# Designing an antibody Fv against a MoaD/ThiS family protein

This site on a MoaD/ThiS family protein from Myxococcia posed a mixed chemical problem. Valines, prolines and a tryptophan offered nonpolar surface, while nearby acidic and basic side chains needed water or polar partners. An antibody had to cover the former without stranding the latter.

Target sequence, possibly one domain of the protein: MAVFVVPPALEAELGQDVVRSDAPDVASLLAEVRLRLSVERQALLERGALLVNGRSIHRLRGLDTPLAPEDQVWLVFPAAGG

Starting Fv: VH: DVQLQESGPSLVKPSQTLSLTCSVTGDSISSGIWSWIRKFPGNRLEYMGFVFYTGFTIYNPSLKSRISITRDTSKNQYYLDLNSVTTEDTATYYCANLRRNYWGQGTLVTVSA VL: DIVLTQSPATLSVTPGNSVSLSCRASQSVDIDLHWYQQKSHESPRLLIKYASTLESGIPSRFSGSGSGTDFTLSINSVETEDFGMYFCQQRFYHLATFGGGTKLEIK

Predicted structure:
Amino acid sequence: MAVFVVPPALEAELGQDVVRSDAPDVASLLAEVRLRLSVERQALLERGALLVNGRSIHRLRGLDTPLAPEDQVWLVFPAAGG
Amino acid sequence: DVQLQESGPSLVKPSQTLSLTCSVTGDSISSGIWSWIRKFPGNRLEYMGFVFYTGFTIYNPSLKSRISITRDTSKNQYYLDLNSVTTEDTATYYCANLRRNYWGQGTLVTVSA
Amino acid sequence: DIVLTQSPATLSVTPGNSVSLSCRASQSVDIDLHWYQQKSHESPRLLIKYASTLESGIPSRFSGSGSGTDFTLSINSVETEDFGMYFCQQRFYHLATFGGGTKLEIK
Repeated sequence: MAVFVVPPALEAELGQDVVRSDAPDVASLLAEVRLRLSVERQALLERGALLVNGRSIHRLRGLDTPLAPEDQVWLVFPAAGG
Repeated sequence: DVQLQESGPSLVKPSQTLSLTCSVTGDSISSGIWSWIRKFPGNRLEYMGFVFYTGFTIYNPSLKSRISITRDTSKNQYYLDLNSVTTEDTATYYCANLRRNYWGQGTLVTVSA
Repeated sequence: DIVLTQSPATLSVTPGNSVSLSCRASQSVDIDLHWYQQKSHESPRLLIKYASTLESGIPSRFSGSGSGTDFTLSINSVETEDFGMYFCQQRFYHLATFGGGTKLEIK
């Protein structure tokens, strides 16, 4: 199963620090996670940068990036100049 | 009961590598995010970085060229190596898992010639 | 870097009185702002998580409020055991940062 590493901002609603999933790609994983969030928290999924195994999905296949077993997906919020 | 315990030298000479161990009992480091945090004289806290249980790391940019955080899941331990230390690295060092609210007792490391 | 600015740096209070401590973030951290107490020679003790949620085992005289950039820790009827350092911490961004702290001392 692939692993979504839950960012702190979503931890309270998801109730766990990782979500394991058989999702075949990043888009499918995010859809699964979105279903478990309030509308307010869903907006955070659009604000962050997505990494697969430490690489930005923009350097891969974007949301269509395939997921293998034990791949780790991170959602990180880069600080704006500060 | 979960316990995090820092161990390592209390005195390190300038230019050497500061190496600390966090021993974890009562929970497994095979999951979660495991951090190092330090407190300077004058009560300033600095988040140094973390290792995820897969080995993925993120470090404070101010330390990026000098810091390494690693783990050994078979020993249930994770480690801090801080290279090329100066007297400005004198601090109390804590291991922590912030999301689970685990903190070690802290260990004072003095960097002095 | 996310800077958390705490004020005041030192707060002198007579036990029984109520106080408020301020933490301001240089940019929004949403509700991902946490409050710790630290006494001499102890590890930080979590008081409030996610701006306003009281940690289990923490007395109800502690409360937190705010979102975005401006946050307040309130202590109703300060007790002698409450004196020490107080830190705010953000975890919204992938690296946590801490405020400079407020020292709560007896007047």

All structures and all gains, losses or ties in binding were computed, not measured. Numbering runs sequentially along each chain, not by an antibody scheme. Each variant was compared with the parent sequence, meaning the best design up to that point.

## 1. Light-chain Y93V

Light-chain Tyr93, in CDR-L3, lay against target Phe77, Pro78 and Ala79. Swapping it for valine was predicted to weaken binding. The variant could not be placed reliably on the target; a short, branched side chain probably lacked the ring's reach.

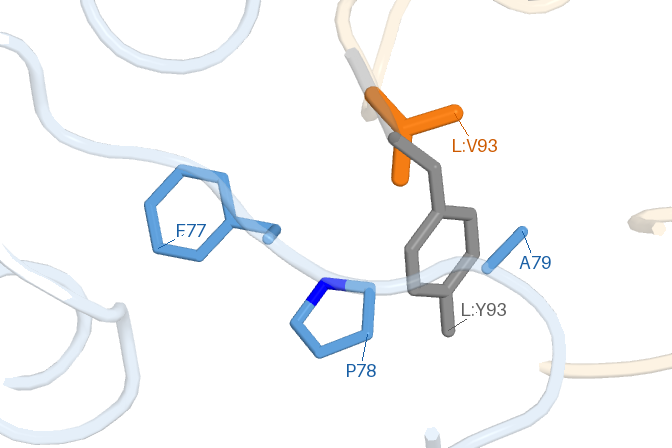
Light-chain Y93V near target Phe77, Pro78 and Ala79, with the old side chain gray, the new one orange and the target blue. These views use one predicted model apiece and draw its polar contacts as dashes; the discussion ignores those that don't recur across predictions.

## 2. Heavy-chain F50W

Heavy-chain Phe50, in CDR-H2, rested on target Trp74. With tryptophan there, predicted binding went down. No dependable complex emerged, and the larger indole may have crowded a space that suited a phenyl ring.

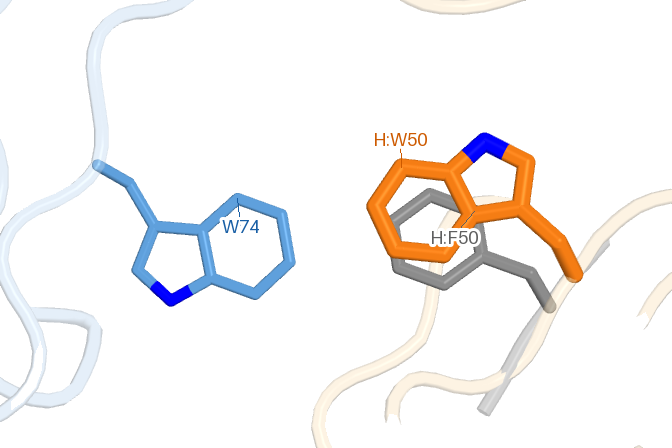
Heavy-chain F50W beside target Trp74.

## 3. Heavy-chain Y53N and light-chain Y93L

Heavy-chain Tyr53 only grazed target Val3 and Arg20, while light-chain Tyr93 covered target Phe77 through Ala79. Of the two designs, the parent sequence was the better predicted binder. The variant's placement was uncertain. As with valine, losing the light-chain ring may have mattered, although the heavy-chain swap could also have contributed.

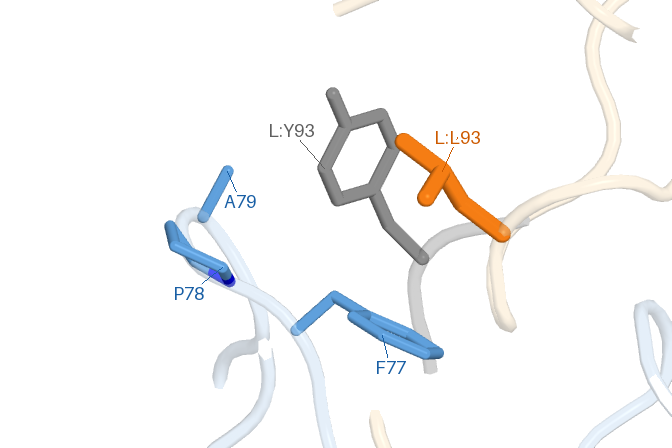
Light-chain Y93L near target Phe77, Pro78 and Ala79.

## 4. Light-chain H94F

Light-chain His94, in CDR-L3, touched target Val76. With phenylalanine in its place, predicted affinity was greatly improved, and the variant became the parent sequence.

The new ring contacted target Val5, Val6, Pro7, Pro8, Trp74 and Val76. This largely nonpolar patch probably suited phenylalanine because, unlike histidine, it has no ring nitrogens needing hydrogen-bond partners. Light-chain Arg91 also gained a salt bridge to target Glu11, and light-chain Phe92 a backbone hydrogen bond to target Ala9. Some contacts with target Pro8, Ala79 and Ala80 were lost elsewhere.

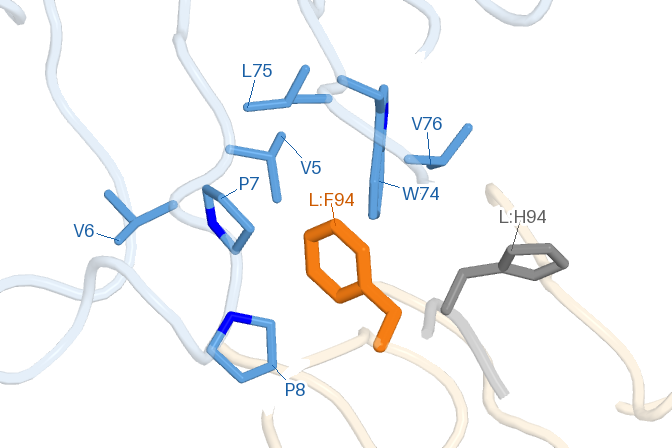
Light-chain H94F among target Val5 through Pro8 and Trp74 through Val76.

## 5. Heavy-chain F52Y

Heavy-chain Phe52, in CDR-H2, sat against target Val5, Val18, Gln72 and Trp74. Tyrosine made predicted binding much weaker. No reliable pose was found, so contacts could not explain why an added hydroxyl cost so much in this sequence.

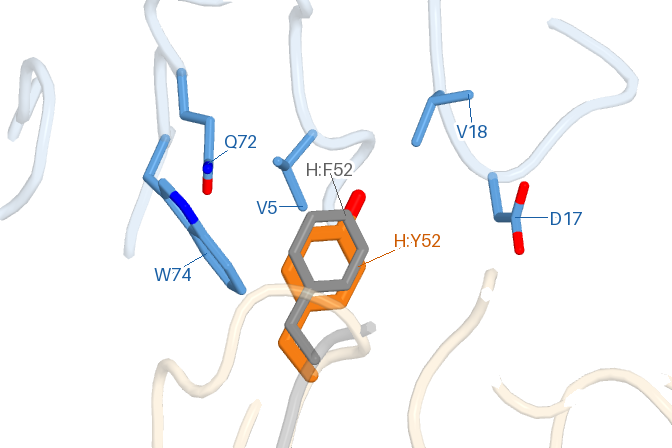
Heavy-chain F52Y near target Val5, Val18, Gln72 and Trp74.

## 6. Heavy-chain F56W

Heavy-chain Phe56, also in CDR-H2, lay over target Gly54 and Trp74. The swap to tryptophan sent predicted binding sharply downward. The variant had no convincing placement. As at heavy-chain position 50, a bulkier ring may have fitted poorly beside the target's tryptophan.

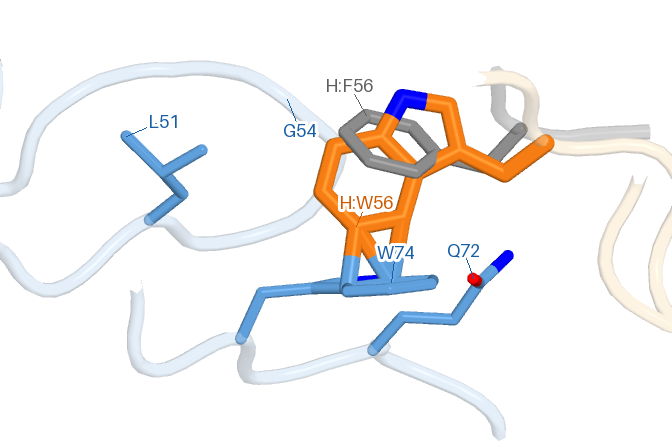
Heavy-chain F56W near target Leu51, Gly54, Gln72 and Trp74.

## 7. Light-chain Y93R/F94Y

In the parent sequence, light-chain Tyr93 hydrogen-bonded to target Arg47 and leaned on target Phe77, while light-chain Phe94 occupied the valine and proline patch. Between parent and variant, the prediction strongly favored the parent.

Light-chain Arg93 hydrogen-bonded to the backbone of target Phe77 and Pro78, and light-chain Tyr94 to that of target Val5 and Leu75. These bonds may not have repaid the cost of stripping water from polar groups, and the bond to target Arg47 was gone. Neither swap could be blamed alone.

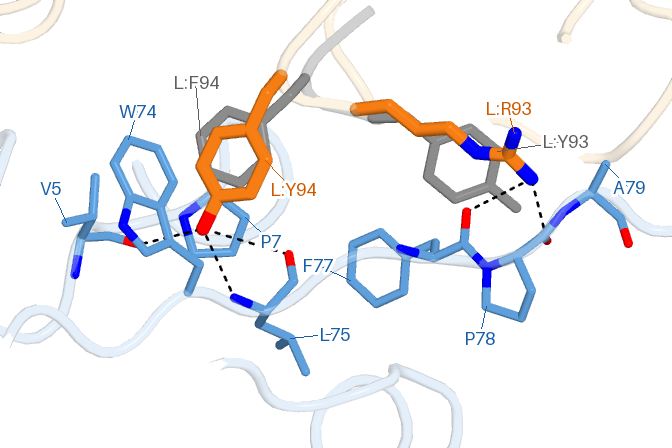
Light-chain Y93R/F94Y near target Val5, Pro7, Trp74, Leu75 and Phe77.

## 8. Heavy-chain F52Y/T54S and light-chain D32M

Heavy-chain Phe52 contacted target Val5, Val18, Gln72 and Trp74, and heavy-chain Thr54 touched and hydrogen-bonded to the same glutamine. Light-chain Asp32, in CDR-L1, formed a salt bridge with target Arg41. Predicted affinity improved, and all three swaps were carried forward.

Heavy-chain Tyr52 kept its predecessor's contacts except target Val18, and heavy-chain Ser54 retained the hydrogen bond. Light-chain Met32 gave up the salt bridge and settled against target Ala9. Elsewhere, heavy-chain Phe56 reached target Leu51, while heavy-chain Arg100 lost its salt bridge to target Asp17.

Since F52Y alone had fared badly, its effect apparently depended on the accompanying swaps. The smaller serine may have given the loop room, or methionine may have supplied better nonpolar packing.

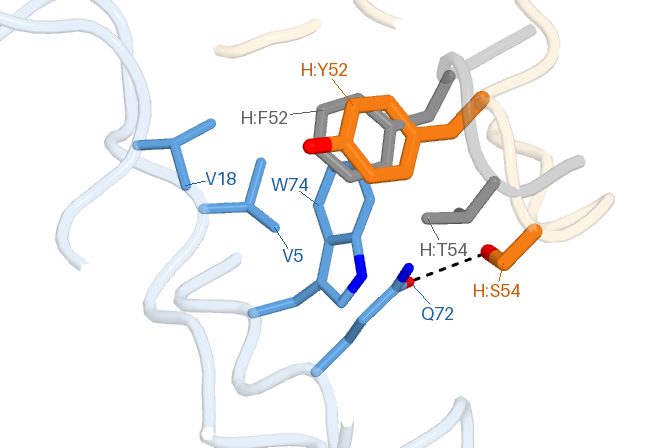
Heavy-chain F52Y/T54S near target Val5, Val18, Gln72 and Trp74.

## 9. Heavy-chain Y52N and light-chain D30S

Heavy-chain Tyr52 covered target Val5, Gln72 and Trp74. Light-chain Asp30 paired with target Arg41 but also lay near the like-charged target Glu40. The swaps were predicted to weaken binding greatly, and no trustworthy pose resulted. Losing both a ring and a salt bridge plausibly outweighed any relief from repulsion.

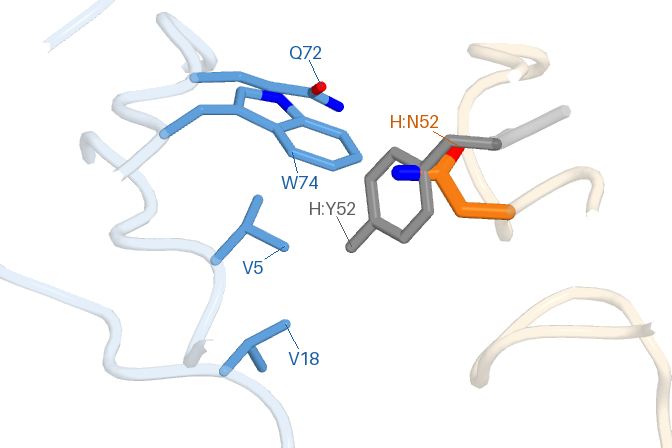
Heavy-chain Y52N near target Val5, Val18, Gln72 and Trp74.

## 10. Heavy-chain Y52V/R99K and light-chain R91Y

Heavy-chain Tyr52 rested on target Val5, Gln72 and Trp74, and heavy-chain Arg99, in CDR-H3, bridged target Glu11 and Asp17. Light-chain Arg91 touched target Pro8 and also paired with target Glu11. Computed binding fell steeply.

The complex was too uncertain to assign contacts. Lysine keeps a positive charge but lacks arginine's broad hydrogen-bonding group, and the other swaps removed a ring and a charge. Any of these could have mattered.

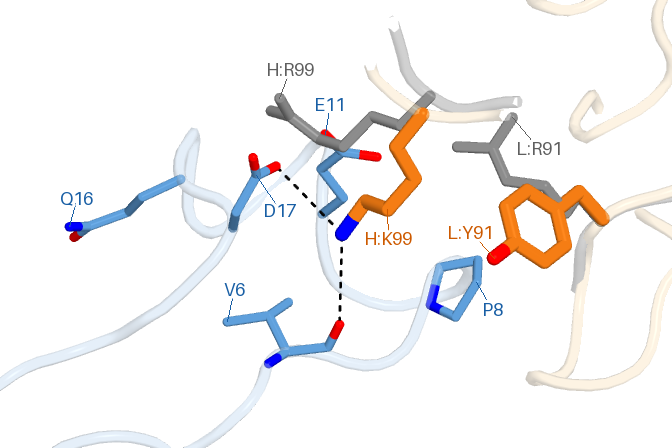
Heavy-chain R99K and light-chain R91Y near target Pro8, Glu11 and Asp17.

## 11. Heavy-chain S54A and light-chain F94D

Heavy-chain Ser54 hydrogen-bonded to target Gln72, and light-chain Phe94 filled the nonpolar patch. The parent sequence was by far the better predicted binder of the two. The variant lacked a credible pose. Placing a carboxylate among valines and prolines was probably costly, and alanine could not replace the serine's hydrogen bond.

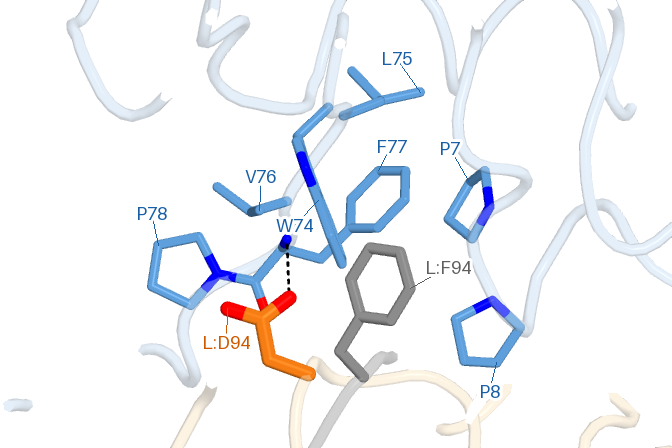
Light-chain F94D near target Pro7, Pro8, Trp74 and Val76.

## 12. Heavy-chain F56M and light-chain Y93E

Heavy-chain Phe56 contacted target Leu51, Gly54 and Trp74, while light-chain Tyr93 engaged target Arg47 and Phe77. Predicted affinity was severely compromised.

Heavy-chain Met56 no longer reached target Leu51. Light-chain Glu93 still touched target Phe77 but formed no salt bridge with target Arg47. Flexible side chains probably covered these surfaces less well than flat rings, though the two effects were not separated.

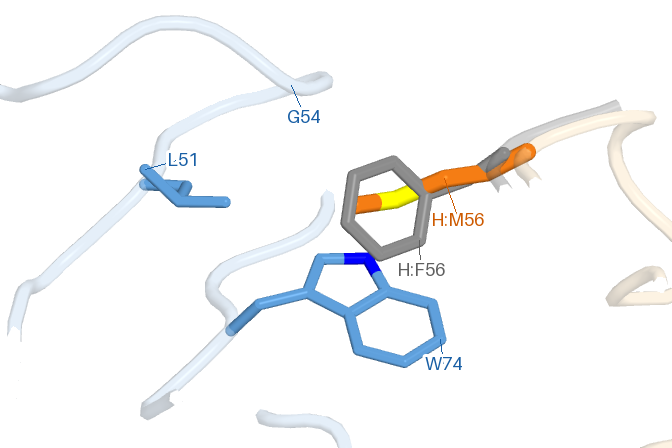
Heavy-chain F56M near target Leu51, Gly54 and Trp74.

## 13. Heavy-chain Y52H and light-chain F94M

Heavy-chain Tyr52 and light-chain Phe94 both touched target Val5 and Trp74. Replacing them made binding much weaker in the prediction, with no well-defined complex. Histidine is smaller and more polar than tyrosine, while methionine is nonpolar but flexible, so ring size and shape may have counted alongside hydrophobicity.

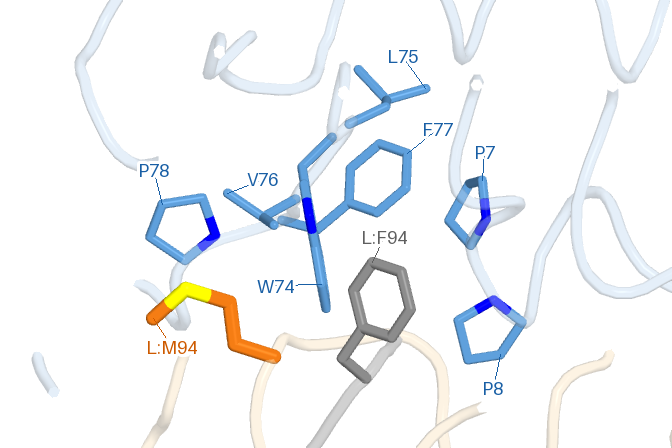
Light-chain F94M near target Pro7, Pro8, Trp74 and Val76.

## 14. Heavy-chain S54G/F56R

Heavy-chain Ser54 hydrogen-bonded to target Gln72, and heavy-chain Phe56 spanned target Leu51, Gly54 and Trp74. Expected binding dropped markedly.

The new glycine made no lasting contact. Heavy-chain Arg56 took over the bond to target Gln72 and touched target Trp74, but left target Leu51 and Gly54. Light-chain Phe92 also lost its backbone bond to target Ala9, suggesting that the disturbance spread across the interface.

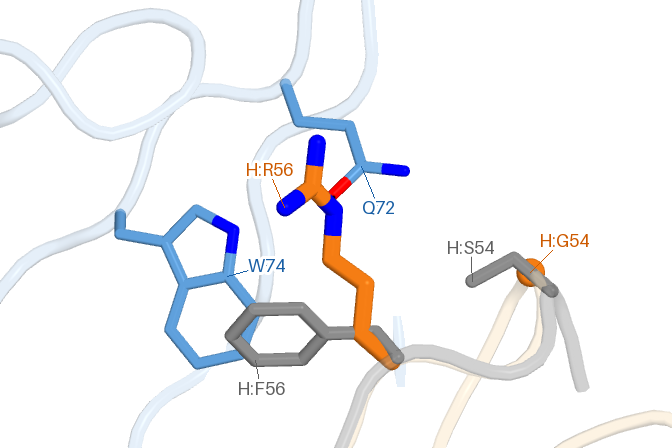
Heavy-chain S54G/F56R near target Gln72 and Trp74, with the old binder laid onto the new pose.

## 15. Heavy-chain R99L

Heavy-chain Arg99 formed salt bridges with target Glu11 and Asp17. Against the leucine variant, the parent sequence was predicted to bind far better. The variant could not be positioned with confidence. This lone swap suggested that the acidic pair needed a positive partner, a role leucine cannot fill.

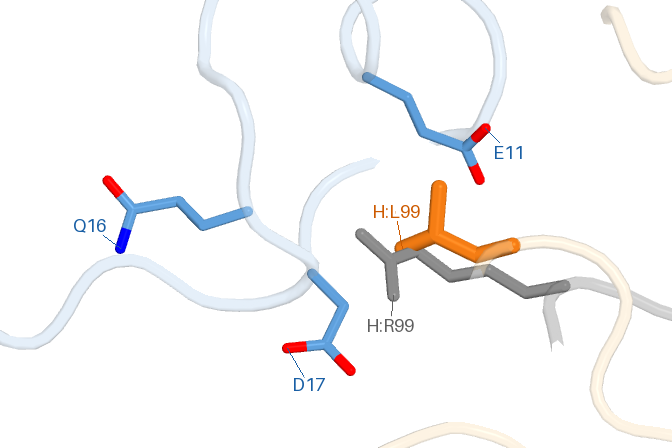
Heavy-chain R99L near target Glu11, Gln16 and Asp17.

## 16. Heavy-chain I58Q and light-chain E55M

Heavy-chain Ile58, in CDR-H2, just brushed target Val76, and light-chain Glu55, in CDR-L2, had no persistent target contact. Predicted affinity improved, and both swaps were kept.

Heavy-chain Gln58 rested against target Val76, perhaps helped by its longer reach. Light-chain Met55 remained out of contact, so any contribution from it was presumably indirect. Neither swap was tested alone.

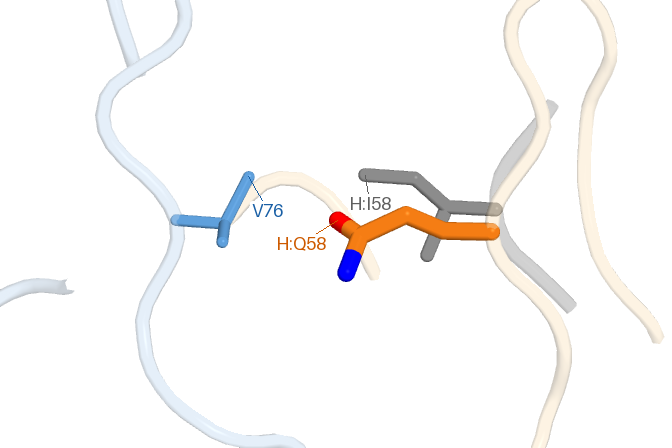
Heavy-chain I58Q beside target Val76.

## What the predictions favored

The best design combined heavy-chain F52Y/T54S/I58Q with light-chain D32M/E55M/H94F. It had a confidently modelled interface and was predicted to bind far better than the starting Fv.

Final Fv: VH: DVQLQESGPSLVKPSQTLSLTCSVTGDSISSGIWSWIRKFPGNRLEYMGFVYYSGFTQYNPSLKSRISITRDTSKNQYYLDLNSVTTEDTATYYCANLRRNYWGQGTLVTVSA VL: DIVLTQSPATLSVTPGNSVSLSCRASQSVDIMLHWYQQKSHESPRLLIKYASTLMSGIPSRFSGSGSGTDFTLSINSVETEDFGMYFCQQRFYFLATFGGGTKLEIK

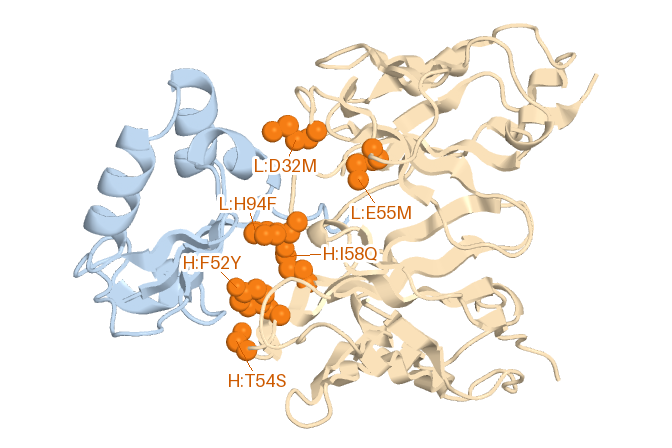
The final complex, with the target pale blue, the binder pale orange and side chains that differ from the start as orange spheres.

The predictions favored an aromatic core, above all phenylalanine at light-chain 94 against target Val5 through Pro8, Trp74 and Val76. Phenylalanines at heavy-chain 50 and 56 and a phenylalanine or context-dependent tyrosine at heavy-chain 52 also covered target Trp74. Light-chain Tyr93 was preferred against target Phe77.

Around this core, the favored design offered heavy-chain Arg99 and light-chain Arg91 to the target's acidic patch, light-chain Asp30 to target Arg41, and a small hydroxyl side chain at heavy-chain 54 to target Gln72. Light-chain Phe92 and Met32 packed against target Ala9. Support for several of these choices came only from modelled contacts or combined swaps.

The predictions argued against tryptophan at heavy-chain 50 or 56, removing the charge at heavy-chain 99, and replacing the core rings with small, flexible or charged side chains, even where new hydrogen bonds formed.